User: The target is a LysM domain-containing protein from Clostridium: MADERRYFKVLGKADNYQLVFPITPFPKFSASVDTITQKVYGIGEVDLGYNKNLIKCSVEGIFPHPNNGYDFILDDPHIPNFYVKQLQTWMDNQNDLMIEYYTKSERINALNCRIQSFECGEEDGTKNVQYSITFKEYKTIKLNNSSAIVDGMSVAKSYGSSSYFVGEGDTLISIATKLFGDSSKWSYLQNINNLSNPLSLELGQEIKLYK
The starting design is a 94-residue minibinder: SEERREYRRRKEEYKEEAAREMREFLSGDLEKMSAEELIRRLREIEQKHKELAKQRGVKFTNNPFEDVIHEEAEFNPRINKYRQQLLALFRESQ

Backbone model:
Amino acid sequence: MADERRYFKVLGKADNYQLVFPITPFPKFSASVDTITQKVYGIGEVDLGYNKNLIKCSVEGIFPHPNNGYDFILDDPHIPNFYVKQLQTWMDNQNDLMIEYYTKSERINALNCRIQSFECGEEDGTKNVQYSITFKEYKTIKLNNSSAIVDGMSVAKSYGSSSYFVGEGDTLISIATKLFGDSSKWSYLQNINNLSNPLSLELGQEIKLYK
Amino acid sequence: SEERREYRRRKEEYKEEAAREMREFLSGDLEKMSAEELIRRLREIEQKHKELAKQRGVKFTNNPFEDVIHEEAEFNPRINKYRQQLLALFRESQ
């Protein structure tokens, strides 16, 4: 079959937001091991085994500015700073991500990861933004095979309190992401607390985690 | 081609109108509106611009709305604090 168009996306697992890159980069996946050696009297250095390092994926490219008249016939790009801010937010919060390099018919590569580094800069005179991103594989250790049910009571037990008190810079989305690992729980929190305006949280306000 | 240039011109005009309406929405007293009112207003804006895109023969996109929220957040600390929440409310209005 003919070559299908390639795409690259980043999915925020907690916020369920997909960021599809406007110009598909070439992702470079790398894997490595660290060998374990020890000096043994009478023998010398002995190889005792190895540790497998987490996988890294590096991408670099350009977020094009819409006004430069580039012929993007397949997608309407956001302005460059939209991509930059979203990536910065995910890195600053160390959000759990899935990256995917894919076509319409198949997933070519994917990685559960977090952003390890993000560099960007505006090109002179064009308003395009050059970027370089390193994603590092993220693994969790599960203690059982069943999915944990994430509800308000179990979150309160894990947090150690039935209530969360609003800190500086908190929103319902940030609280839901932090405590539930799921930003969609902002509506649950709004409902159980009878909040009329989710944009009007006050410092120190009590947010109940379950009803 | 001339058709591509005309389509691009119509698309630009459509995006500019969408951006203008989102800026007007963000200039209001968003903190005084209930969540139901915020979602209703976002759904109304989205529906209006879906119809406008159809009338102009261009493909609908939410990108002008999301870009405006980002742009306003750079210069307005209130909008910056709630950037992700505003995006989520808009996306739920779909």
How does it sit?

Model: None of these binders has been made or tested, so structures and outcomes alike are predictions. Binder helix 3 lies along the target's Asp76–Ile79 loop and the helix bearing Asn81, Phe82 and Lys85. Binder helix 4 reaches target Thr89, Ile173, Trp186 and Leu199, while the loop before binder helix 2 hydrogen-bonds to target Asn197.

User: Is the R8T, H70A design predicted to bind better, worse or the same?

Model: Far better, and it becomes the working design. Binder Thr8 gives up arginine's salt bridge to target Asp71. In helix 3, His70 rested against target Asn81, Phe82 and Lys85; Ala70 still touches Phe82 and bonds to Asn81 through its backbone. Binder Arg83 gains a hydrogen bond to target Lys85's backbone. Alanine may let the helices settle closer, though neither swap is isolated.

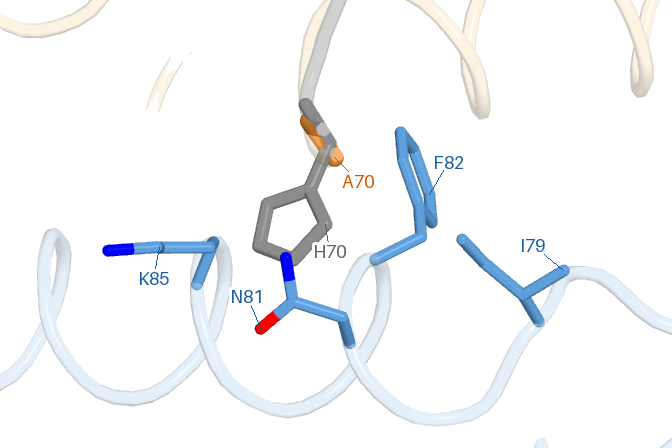
H70A beside target Asn81, Phe82 and Lys85, with the old side chain gray, the new orange and target residues blue. Only one of the repeated predictions is pictured each time, with dashes for its possible hydrogen bonds; only those that persist from model to model count as bonds in the text.

User: Classify predicted binding after L30M, E66I and Y82R as increased, decreased or unchanged.

Model: Greatly decreased, with no reliable placement on the target. Binder Leu30 and Tyr82 both lay against target Leu199, and binder Glu66 against target His78 and Phe82. A charged arginine may suit that leucine poorly, but any of the swaps could contribute.

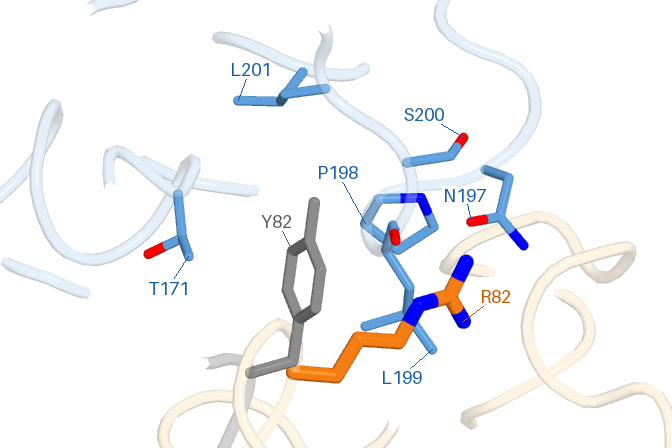
Y82R laid onto the earlier pose, near target Thr171, Leu199 and Leu201.

User: Is the K11I, A35T, K81S version expected to be a better binder?

Model: No, they're about on par, so the working design stays. Binder Ile11 loses the salt bridge to target Asp76, and binder Ser81 only grazes target Thr171. In helix 2, Thr35 trades contacts with target Ser196 and Pro198 for a hydrogen bond to Gln190. Gains and losses may cancel.

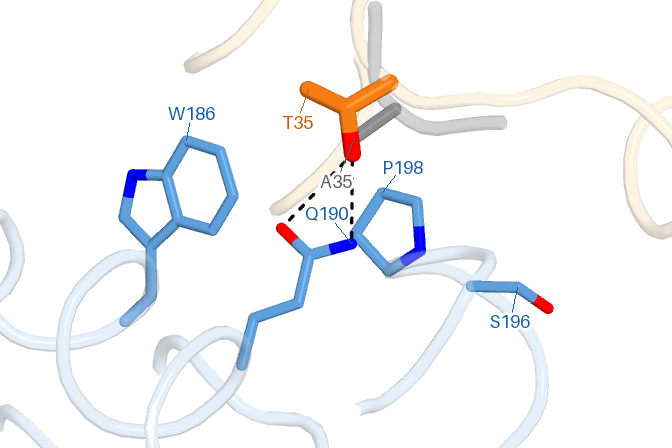
A35T near target Gln190, Ser196 and Pro198.

User: With D67T, A88I and L89Q, is modelled binding tighter or looser?

Model: Much looser. Binder Thr67 still bonds to target His78 but lacks aspartate's bond to the Ile79 backbone. In helix 4, Ile88 touches target Asp15 instead of Trp186, and Gln89 loses leucine's contacts with target Trp186 and Pro198. Uncovering that nonpolar patch may be part of the cost.

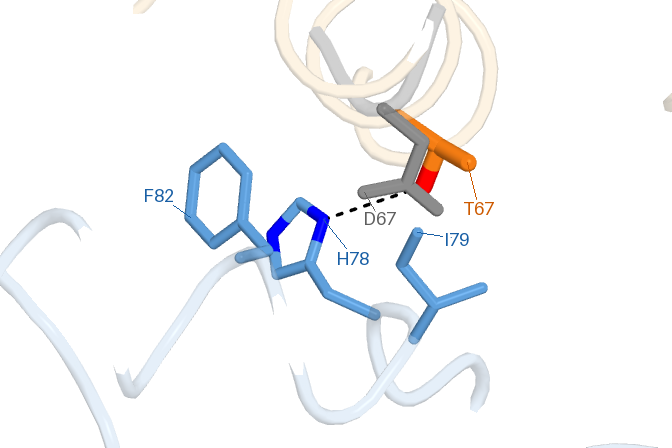
D67T beside target His78, Ile79 and Phe82.

User: Are M33Y, A70T and K81N tolerated without loss of predicted affinity?

Model: No, predicted affinity is lost. Binder Thr70 touches target Asn81, Phe82 and Lys85, while binder Tyr33 and Asn81 hold no lasting contacts. The binder shifts, losing backbone bonds to target Ser196 and Asn197. Which swap moves it is unclear.

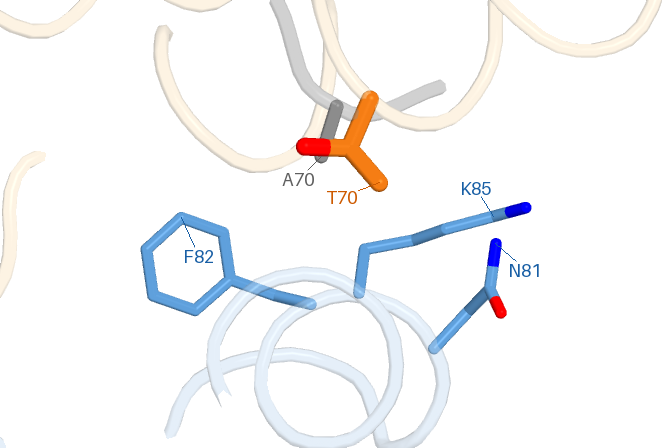
A70T beside target Asn81, Phe82 and Lys85.

User: Characterise the effect of A70F and R78K.

Model: Strongly unfavourable: predicted binding suffers, and no dependable complex emerges. Phenylalanine may crowd target Phe82 where binder Ala70 fitted. In helix 4, the shorter Lys78 might also miss arginine's bond to target Leu199's backbone.

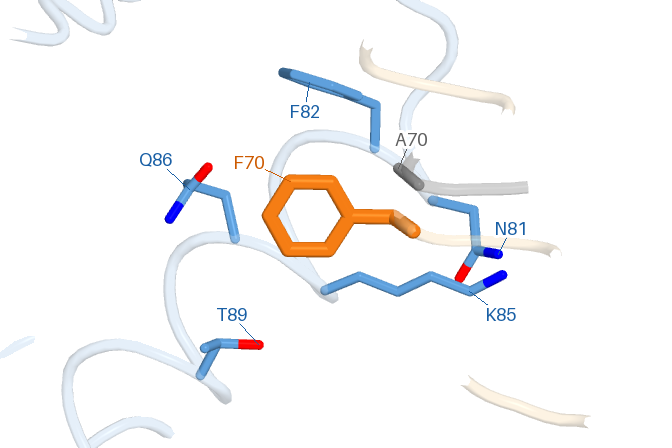
A70F near target Asn81, Phe82 and Lys85.

User: Is the N63M, A70L, Y82H design better, worse or the same as the working design?

Model: Far worse in prediction, and its position is uncertain. Methionine cannot replace binder Asn63's hydrogen bonds to target Asp76 and His78. Leucine adds bulk beside target Phe82, and histidine may not reach the target's Leu199–Leu201 backbone as binder Tyr82 did. Each is a plausible cause.

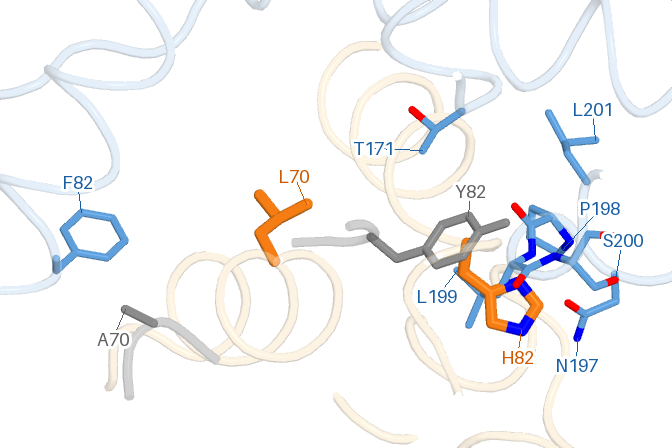
Y82H and A70L laid onto the earlier pose, near target Phe82, Thr171 and Leu199.

User: Do D67E and A70F leave binding increased, decreased or unchanged?

Model: Predicted binding is sharply decreased, with no trustworthy pose. The longer glutamate could disturb binder Asp67's bonds to target His78 and Ile79. Both designs carrying A70F fare badly, which suggests crowding at target Phe82 without proving it.

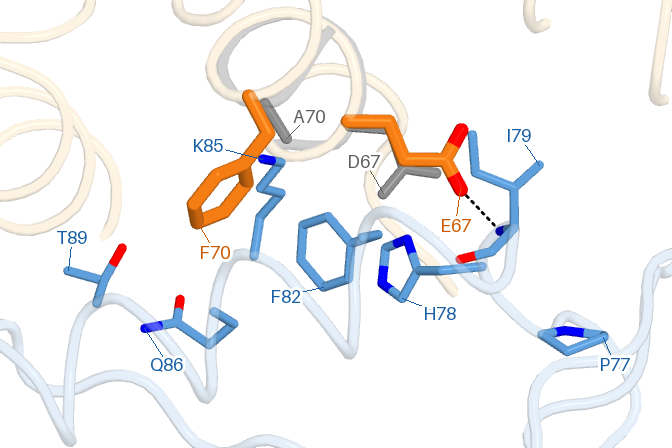
D67E and A70F near target His78, Ile79 and Phe82.

User: Do Q84W and R91V make a better binder?

Model: No, it is predicted to be a much poorer one, without a clear placement. In helix 4, Gln84 leaned on target Thr89 and binder Arg91 on target Tyr17. Tryptophan may be too large for the first site, or valine too short for the second.

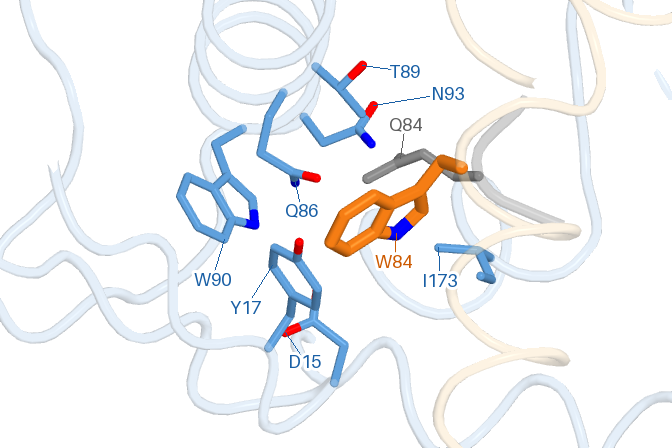
Q84W near target Asp15, Thr89, Asn93 and Ile173.

User: Does the G28E, N63S design bind more tightly or more loosely?

Model: Far more loosely, as modelled. Binder Ser63 still touches target His78 but loses asparagine's hydrogen bonds to it and to the Asp76 backbone, perhaps for lack of reach. Binder position 28 makes no stable contact either way, though replacing a loop glycine could strain the backbone.

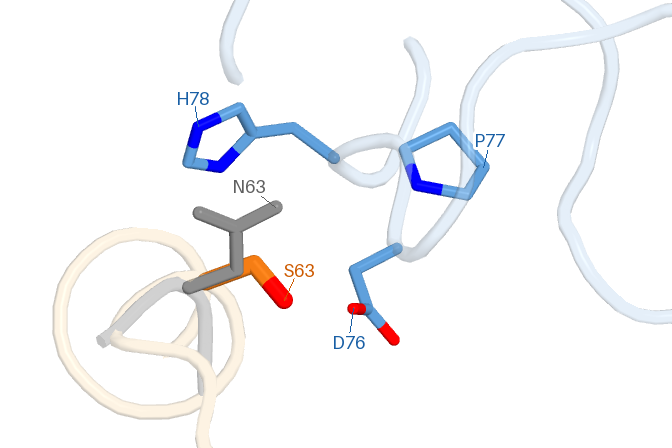
N63S beside target Asp76, Pro77 and His78.

User: Are Y14A, A70Y and Y82N tolerated?

Model: No, much of the predicted affinity is lost. Binder Asn82 still touches target Leu199 but lacks tyrosine's backbone bonds and its contact with target Thr171. Binder Tyr70 lies against target Phe82 and Lys85, without the bond to Asn81, and binder Asn63 lets go of target His78. Binder position 14 stays outside the interface. The damage may come from both helix 3 and helix 4.

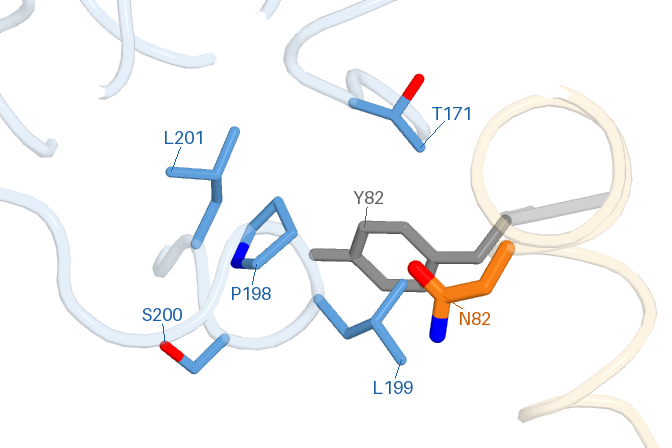
Y82N near target Thr171, Leu199 and Leu201.

User: Characterise the effect of R83Y, Q85M and A88L.

Model: Favourable: predicted binding improves, and these helix 4 swaps join the working design. Binder Tyr83 exchanges arginine's bonds to target Lys85 and Thr89 for one to Gln86, and lies against all three. Binder Met85 loses a bond to target Ile173's backbone but stays among Ile173, Trp186, Pro198 and Leu199. Binder Leu88 keeps target Trp186 and adds Asp15. Greasier side chains plausibly suit this largely nonpolar surface, though no single swap can be credited.

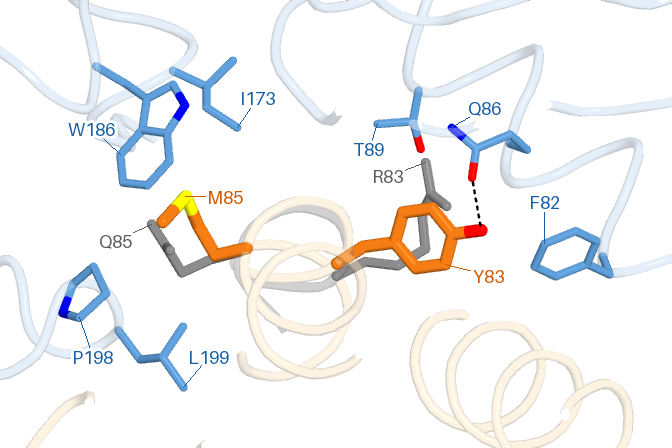
Q85M and R83Y near target Gln86, Thr89, Ile173 and Trp186.

User: Is the E66I, K81R, L89V design better, worse or the same?

Model: Far worse by prediction, with no settled pose. Binder Glu66 hydrogen-bonded to target Tyr17, which isoleucine's side chain cannot do. Binder Lys81 bonded to target Leu201's backbone, while binder Leu89 only brushed target Pro198 and Leu199. E66I again accompanies a large loss, but never alone.

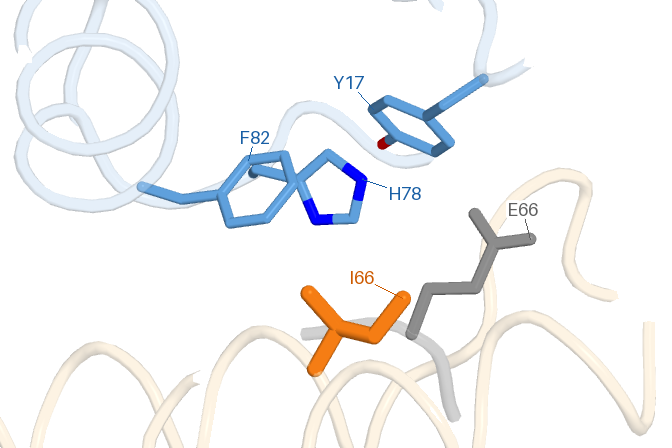
E66I beside target Tyr17, His78 and Phe82.

User: Classify the effect of Y14A, R23K and G28E on binding.

Model: Greatly decreased, as computed. None of these binder positions, in helix 1 and the following loop, holds the target before or after. Bonds to target Asp76 rearrange and one to Ser196 disappears, but direct contacts don't explain why.

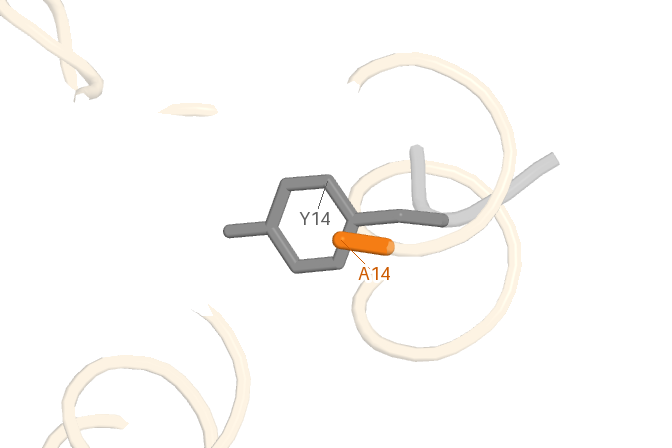
Y14A, with no target residue close enough to draw.

User: Is the E12R, E72Q, I79A version a better binder?

Model: No, it is expected to be far poorer. Binder Arg12 just skims target Asn67, and binder positions 72 and 79 have no persistent contacts before or after. Binder Tyr83 loses target Gln86, but the contacts give no clear cause.

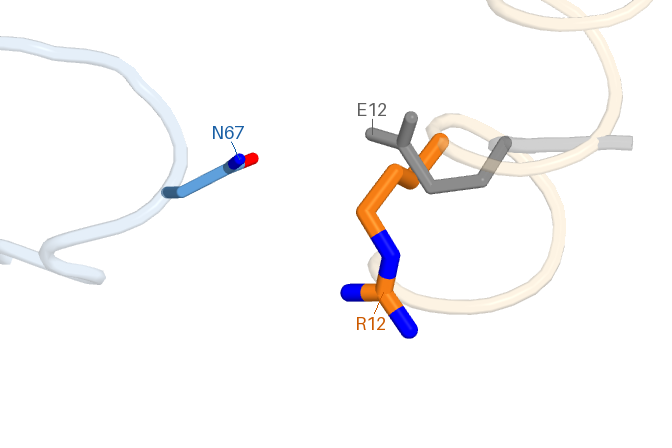
E12R near target Asn67.

User: Which design comes out best overall?

Model: The one carrying R8T, H70A, R83Y, Q85M and A88L, predicted to bind far better than the start: SEERREYTRRKEEYKEEAAREMREFLSGDLEKMSAEELIRRLREIEQKHKELAKQRGVKFTNNPFEDVIAEEAEFNPRINKYYQMLLLLFRESQ

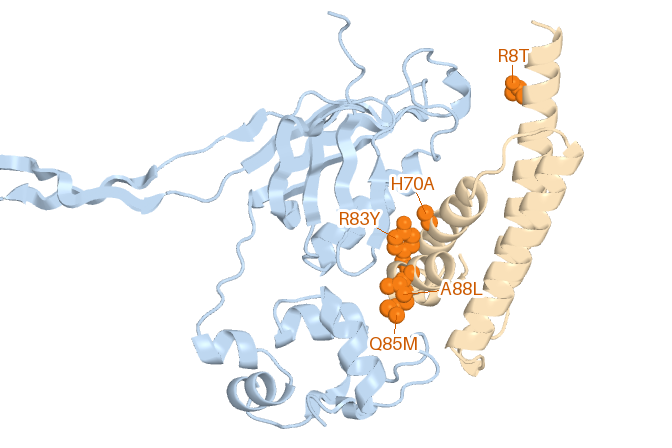
The final complex, with target pale blue, binder pale orange and side chains changed from the start as orange spheres.

User: What does this target want from a binder?

Model: On binder helix 3, the predictions favor polar Asn63, Glu66 and Asp67 around target His78, and a small alanine at 70 against target Phe82. On helix 4, they favor Tyr82 at the target's Leu199 loop, binder Tyr83 along the target's Lys85–Thr89 helix, and nonpolar side chains at 85 and 88 beside target Trp186.

They disfavor designs that enlarge binder position 70, replace Tyr82 or strip helix 3's hydrogen bonds. Swaps away from the interface, including at binder Gly28, are not automatically safe. Because every swap came with others, these preferences remain inferences.